The target is a Phage-Barnase-EndoU-ColicinE5/D-RelE like nuclease 3 domain-containing protein from Clostridium.

Target sequence: MLIKDYTEDQIKGLIKIIKDCVCDARYTISLDDNKIENLQFIEEYNINENKRIDILYNIEYTDFCYGLKNMKDGILKNDLYVFCPKRELYNIQGKKELIDIYLKFSIIRNECEEYKVIVSLHKRNKPITYIFRHGTQKLEKEG

Starting antibody Fv, numbered sequentially along each chain: VH: EVKLLESGPGLVAPSESLSITCTISGFSLTDNTVSWIRQPPGKGLEWLGVIYPKGTTAFNSLFKSRLSITRDNSKSQVFLEMDSLQTDDTAMYYCAKEEEDMGMDYWGQGTSVTVSS VL: EIVMTQSPKFMSTSIGDRVNITCKATQNVTDFLTWYQQKPGQSPQALIFLASYQFTGVPARFTGSGSGTDFTLTINNVKSEDLADYFCLQVLSNQDTFGSGTKLEIK

This is the structural model for those sequences.
């Protein structure tokens, strides 16, 4: 279920959790779904740990696109959140490229009540809609 | 309520051009993506091309040399033009609202185009 | 161009059965795959997006799975209204590509 009815404050709160996790190295690249895509992106742009931290830590609420309700068997309660920030990266030939990076976040809480972030990422070539770049989400009915 | 409605000529002679109009309501062309798809009788779906919110376009490589997609934002209309039609261009032509990462969620009812002398 | 190949091309099934329809991509499309249903005489209707997420109003008996190059649409407890053509669509590349299609018939 694709969800777009978030407020700015909800997404800013989400970003604070993500950035706190990134700062404390409480994040990982997904090894379940999309792991091949993660590896391909990492290889194509030589994404080391510092580059990963820079990409993740500098997301803004204006990079937010949509949420996904987790309805799959075996994956309970964790919603997914999609951001698509633009970054300058060097490819493996050393050429600088301006890349839209599709980021999908899952936030989980462990037994010690610490948040952890699971992220998948890949290059995006298509345009995408950002719900907070051209005004607030419309909440009123159409007359 | 999101709606799309195709309007086309019905019958086109071989070697002539096709022009189809998609009239939309319930959303803005400056904020949303519109795609064109066709379906030959008894066959599958063929994605033809797209116009994005900023007015840029992309096309199926097999048809790119023959296709043009334009729009008039003030009239809420998108236009598909195809040159040099042949009988195998006979199909139902659809416009649709394409959502990021989801494909086409809202489709028009389609307009039938027959290419025959 | 990313080519999407479906199998089977035709399937005959009975009410109450479980049906699997597969879609294979020539290149990795991640999870950017959408499933459509087209009933006779109608425009296509979206069922599943991002490989496994249902569109609003789609019955829970329609499920999707897979990532990368291999995808499956599963129809649990087939009903008579499921008589339709089914298509996958990849939306990763700048040129969307539909699958070859699967015709589902009810015995």
């Amino acid at each position: 279920m694709l969800i777009k009815d978030y407020t700015e404050d909800q997404i800013k709160g989400l970003i604070k959790i993500i950035k706190d996790c990134v700062c404390d190295a409480r994040y990982t690249i997904s090894l379940d779904d999309n792991k091949i895509e993660n590896l391909q992106f990492i290889e194509e742009y030589n994404i080391n740990e510092n580059k990963r931290i820079d990409i993740l830590y500098n997301i803004e609420y204006t990079d937010f696109c949509y949420g996904l309700k987790n309805m799959k068997d075996g994956i309970l309660k964790n919603d997914l959140y999609v951001f698509c920030p633009k970054r300058e990266l060097y490819n493996i030939q050393g050429k600088k490229e301006l890349i839209d990076i599709y980021l999908k976040f899952s936030i989980i809480r462990n037994e010690c009540e610490e948040y952890k972030v699971i992220v998948s990422l890949h290059k995006r070539n298509k345009p995408i809609t950002y719900i907070f770049r051209h005004g607030t989400q419309k909440l009123e009915k159409e007359g | 309520e999101v709606k799309l409605l195709e309007s086309g000529p019905g019958l086109v002679a071989p070697s002539e051009s096709l022009s189809i109009t998609c009239t939309i309501s319930g959303f803005s062309l400056t904020d949303n993506t519109v795609s064109w798809i066709r379906q030959p009788p008894g066959k599958g779906l063929e994605w033809l091309g797209v116009i994005y919110p900023k007015g840029t376009t992309a096309f199926n490589s097999l048809f790119k040399s023959r296709l043009s997609i334009t729009r008039d934002n003030s009239k809420s209309q998108v236009f598909l033009e195809m040159d040099s039609l042949q009988t195998d261009d006979t199909a139902m032509y659809y416009c649709a609202k394409e959502e990021e990462d989801m494909g086409m969620d809202y489709w028009g009812q389609g307009t039938s185009v027959t290419v025959s002398s | 161009e990313i080519v999407m190949t479906q199998s089977p091309k035709f399937m005959s099934t009975s009410i109450g059965d479980r049906v699997n329809i597969t879609c294979k991509a020539t290149q990795n499309v991640t999870d950017f795959l959408t499933w459509y249903q087209q009933k006779p005489g109608q425009s296509p209707q979206a069922l599943i997006f991002l490989a496994s997420y249902q569109f609003t109003g789609v019955p829970a008996r329609f499920t999707g799975s897979g990532s990368g190059t291999d995808f499956t649409l599963t129809i649990n407890n087939v009903k008579s209204e499921d008589l339709a053509d089914y298509f996958c669509l990849q939306v990763l590349s700048n040129q969307d590509t539909f699958g070859s299609g699967t015709k589902l018939e009810i015995k």

Every structure, gain, loss and neutral effect described here is computed rather than measured.

## VH position 53

What happens with P to R at position 53 of VH?

Prediction: The mutant is much less likely to bind, by the model. P53 in CDR-H2 has no steady target contact, so contacts do not explain this. Proline may help hold the loop's shape.

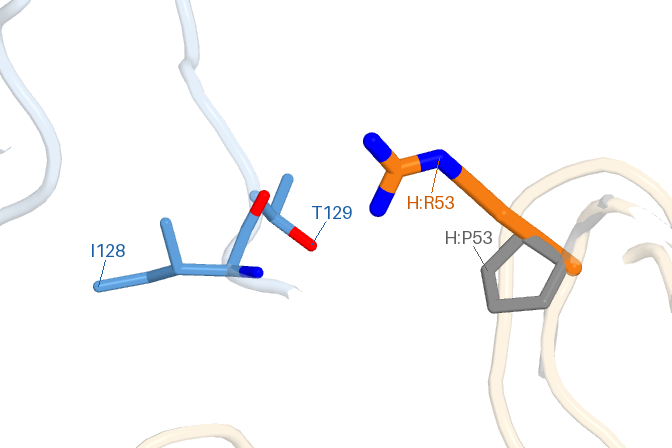
VH P53R overlaid on the earlier pose, with the old side chain gray, the new one orange and target I128 and T129 blue. Each close-up shows one of several predicted models, with close polar atoms joined by dashes; some don't hold up in repeat predictions, and the text doesn't count them.

## VH position 101

How does D to Q at position 101 of VH fare?

Prediction: The calculation strongly disfavors it. D101 in CDR-H3 packs against and hydrogen-bonds to target Y66, and forms a salt bridge with target R124. The mutant cannot be placed reliably, probably because glutamine is longer and lacks the charge.

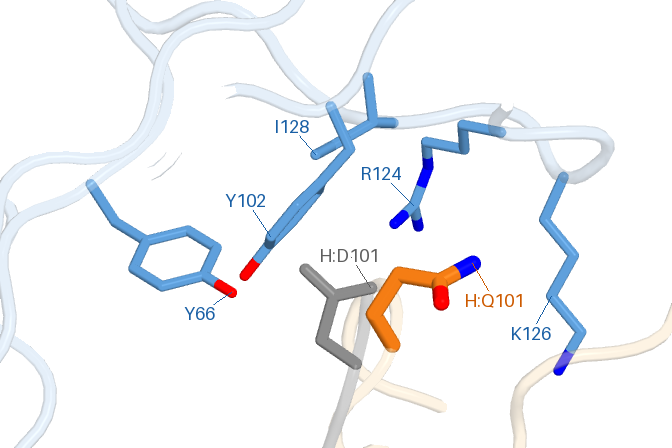
VH D101Q overlaid on the earlier pose, with target Y66, Y102 and R124.

## VL position 28

What does N to K at position 28 of VL do?

Prediction: It gives a far poorer predicted binder. N28 in CDR-L1 only grazes target I36, E37 and Q40. Lysine might seem a partner for E37, but no dependable complex emerges, and these faint contacts do not say why.

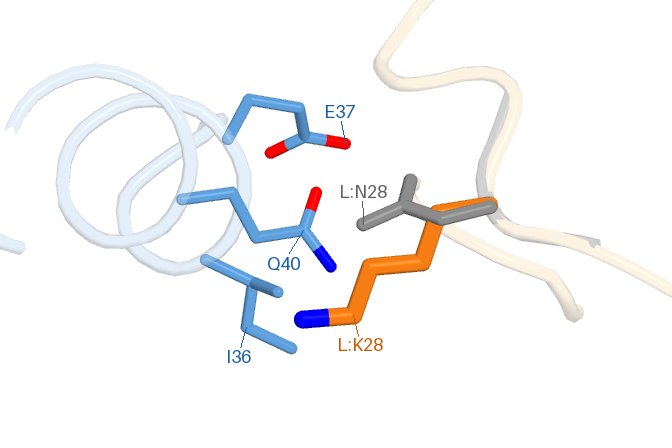
VL N28K overlaid on the earlier pose, with target I36, E37 and Q40.

## VL position 92

What follows from L to I at position 92 of VL?

Prediction: The swap is computed to be very unfavorable. L92 in CDR-L3 brushes target H122 and K126, while isoleucine's placement is uncertain. Branching next to the backbone may disturb the neighboring VL V91 and S93, whose backbones hydrogen-bond to target K126.

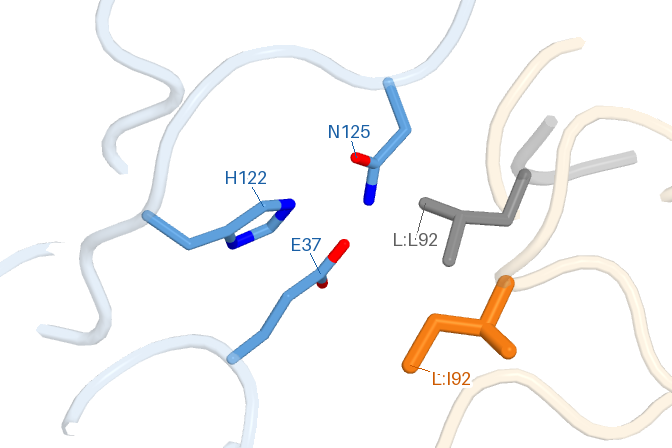
VL L92I with target E37, H122 and N125.

## VH position 100

How does the model treat E to L at position 100 of VH?

Prediction: Binding becomes far less likely. E100 in CDR-H3 rests against target I128 and T129, hydrogen-bonding to the latter's side chain and backbone. Leucine's side chain cannot make those bonds, which may be why the mutant finds no clear position.

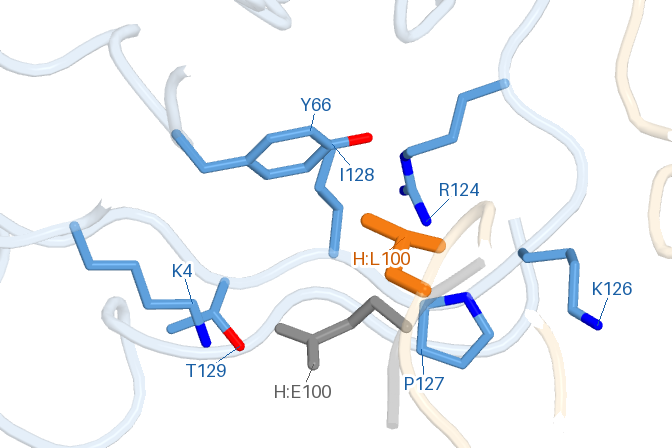
VH E100L with target K4, I128 and T129.

## VL position 50

What is the effect of L to V at position 50 of VL?

Prediction: This mutant is a poorer predicted binder. L50 in CDR-L2 makes a hydrophobic contact with target L68. The valine complex is uncertain, but the shorter side chain may fall short of that partner.

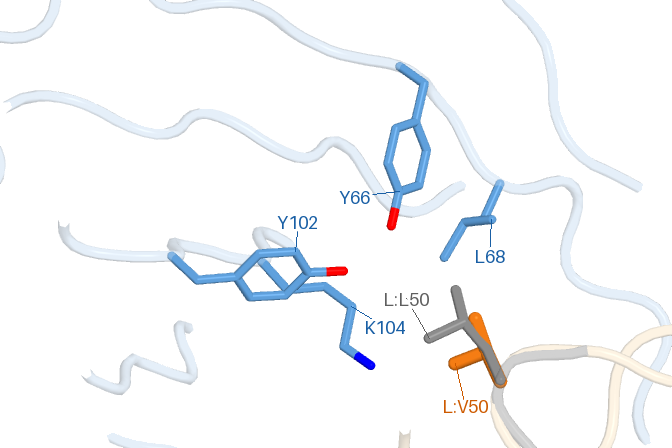
VL L50V overlaid on the earlier pose, with target Y66 and L68.

## VH position 52

What comes of Y to L at position 52 of VH?

Prediction: The swap is heavily disfavored by the calculation, with no trustworthy pose. Y52 in CDR-H2 lies against target P127. Aromatic rings pack well on proline, and leucine presumably lacks the broad, flat face needed.

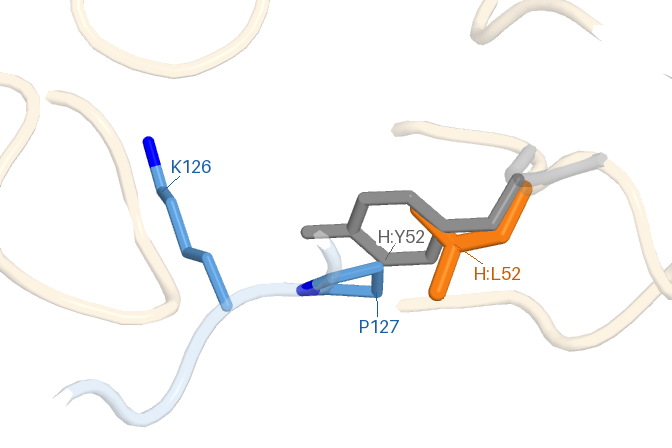
VH Y52L overlaid on the earlier pose, with target K126 and P127.

## VL position 31

How does D to E at position 31 of VL turn out?

Prediction: By the model, the mutant is far less likely to bind. D31 in CDR-L1 forms a salt bridge with target K104. Glutamate keeps the charge yet yields no reliable complex, suggesting that length matters too.

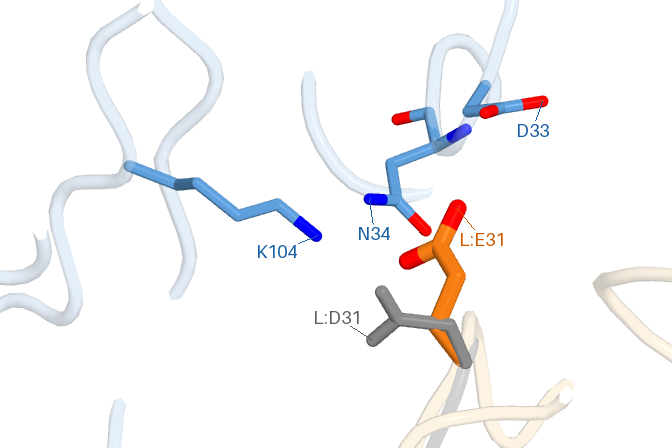
VL D31E overlaid on the earlier pose, with target D33, N34 and K104.

## VL position 92

What happens with L to F at position 92 of VL?

Prediction: The mutant is a far better predicted binder and becomes the working design. Where leucine only skims target H122 and K126, phenylalanine packs against target N125. The gain comes despite VL V91 and S93 losing their backbone hydrogen bonds to K126. A flat ring may fill this space better than either leucine or isoleucine.

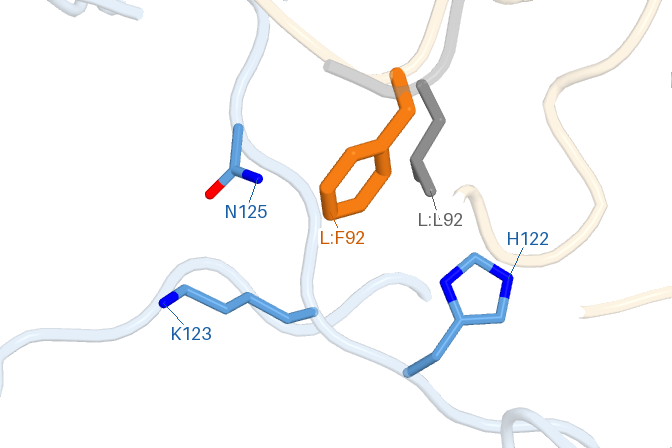
VL L92F with target H122, K123 and N125.

## VL position 30

What does T to L at position 30 of VL do?

Prediction: It is computed to be highly unfavorable. In the working design, T30 in CDR-L1 sits against target E37 and H122. Leucine leaves the pose unresolved, perhaps being too bulky and nonpolar for these neighbors.

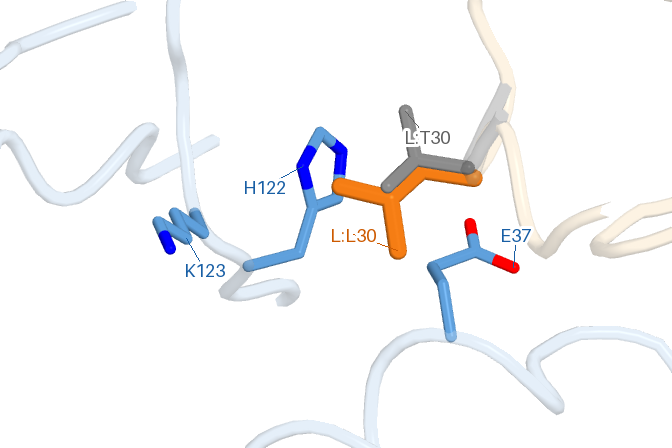
VL T30L overlaid on the earlier pose, with target E37, H122 and K123.

## VL position 49

How does F to L at position 49 of VL fare?

Prediction: The model makes binding much less likely. F49, a framework residue, contacts target M1 and L68. Leucine is also hydrophobic but cannot be placed with confidence, so this patch may need the ring's shape.

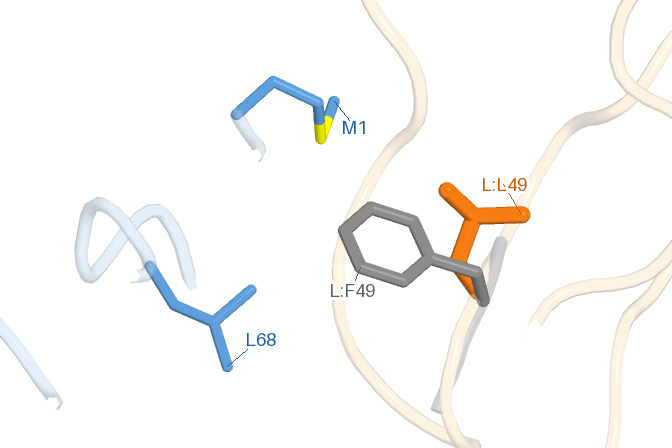
VL F49L overlaid on the earlier pose, with target M1 and L68.

## VH position 98

What follows from E to D at position 98 of VH?

Prediction: A far poorer predicted binder results, with no settled pose. E98 in CDR-H3 forms a salt bridge with target K126. Aspartate has the same charge but may be too short to reach.

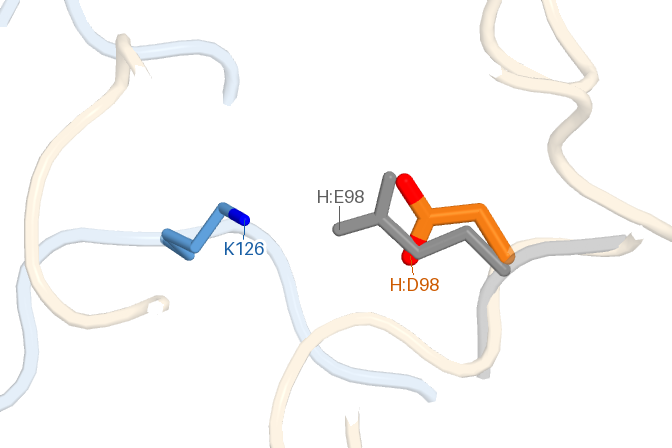
VH E98D overlaid on the earlier pose, with target K126.

## VL position 28

What is the effect of N to L at position 28 of VL?

Prediction: The calculation strongly disfavors this mutant and gives no dependable complex. In the working design, N28 hydrogen-bonds to target Q40, which leucine's side chain cannot do. Given the lysine result too, a compact polar residue seems preferable.

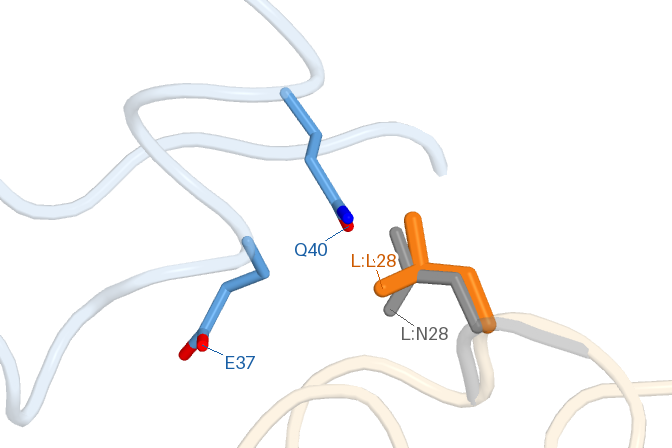
VL N28L overlaid on the earlier pose, with target E37 and Q40.

## VL position 49

What comes of F to W at position 49 of VL?

Prediction: The swap is computed to be very unfavorable. Tryptophan offers more ring surface for target M1 and L68, but its placement is uncertain. Since smaller leucine also loses, the site may be closely matched to phenylalanine.

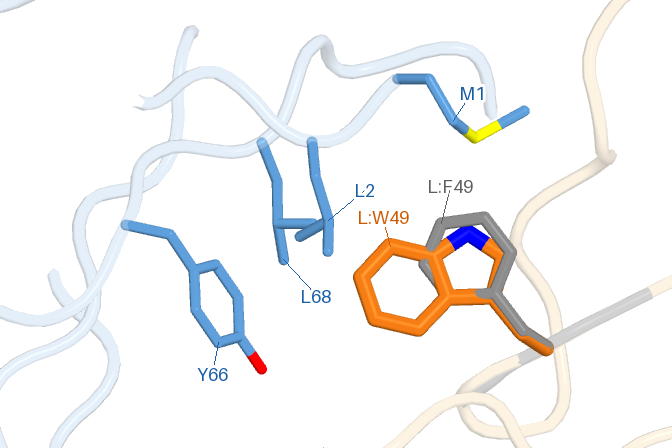
VL F49W overlaid on the earlier pose, with target M1, L2 and L68.

## VL position 55

How does F to W at position 55 of VL turn out?

Prediction: This mutant is much less likely to bind, by the model. F55 in CDR-L2 has no lasting target contact and the mutant has no reliable pose, so contacts offer no explanation. The larger ring might crowd the antibody itself.

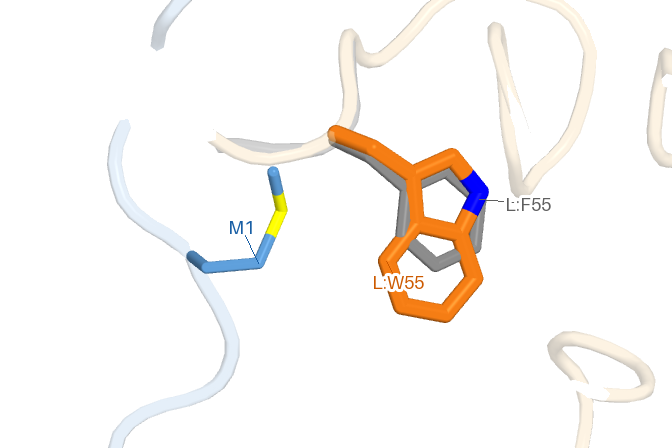
VL F55W overlaid on the earlier pose, with target M1.

## VH position 52

What happens with Y to W at position 52 of VH?

Prediction: The calculation favors the swap, and it joins the working design. Tyrosine touches target P127 and E140, while tryptophan keeps only P127. Elsewhere, VH M102 gains contact with target M1, VL Y53 hydrogen-bonds to the backbone of target K69, and VL V91 regains its backbone bond to target K126. VH E99 and E100 lose salt bridges with target K4, and VL F32 leaves target R124.

With leucine losing here, a broad aromatic face on P127 seems helpful, though the wider rearrangement may contribute.

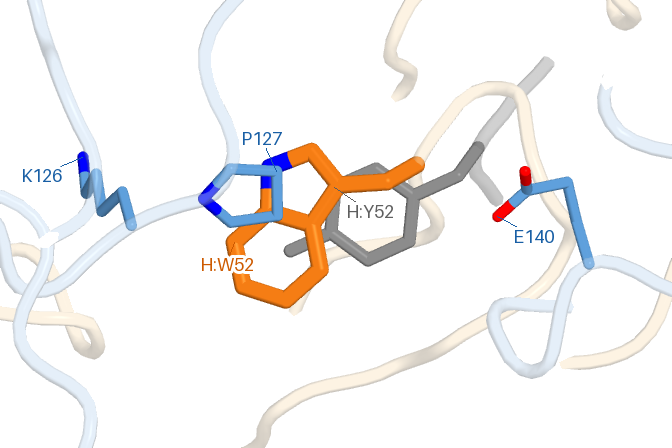
VH Y52W with target K126, P127 and E140.

## What the predictions favor

The best design carries VL L92F and VH Y52W. It is a far better predicted binder than the start, with a moderately confident modelled interface.

Final sequence: VH: EVKLLESGPGLVAPSESLSITCTISGFSLTDNTVSWIRQPPGKGLEWLGVIWPKGTTAFNSLFKSRLSITRDNSKSQVFLEMDSLQTDDTAMYYCAKEEEDMGMDYWGQGTSVTVSS VL: EIVMTQSPKFMSTSIGDRVNITCKATQNVTDFLTWYQQKPGQSPQALIFLASYQFTGVPARFTGSGSGTDFTLTINNVKSEDLADYFCLQVFSNQDTFGSGTKLEIK

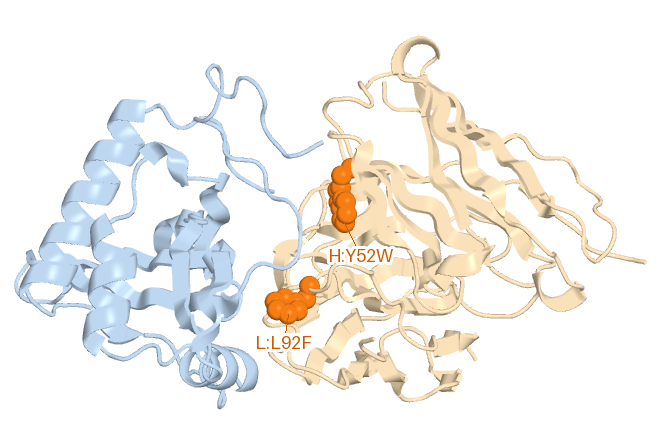
The final complex, with the target pale blue, the binder pale orange and the changed side chains as orange spheres.

The predictions favor acidic side chains of the right length facing the target's basic residues: VH E98 and VL D96 (untested) at K126, VH D101 at R124, and VL D31 at K104. They also favor keeping the hydrogen bonds from VH E100 to target T129 and from VH D101 to target Y66.

For packing, they favor a large aromatic ring at VH 52 against target P127, and phenylalanine at VL 92, which rests on target H122 in the final model. Target M1 and L68 suit hydrophobic partners, VL F49 and L50 respectively. Near target E37, the small polar VL N28 and T30 are preferred.

The calculations argue against removing or resizing the tested acids, replacing interface rings with leucine, and enlarging rings indiscriminately. They also favor leaving VH P53 and VL F55 as they are, even though neither steadily touches the target.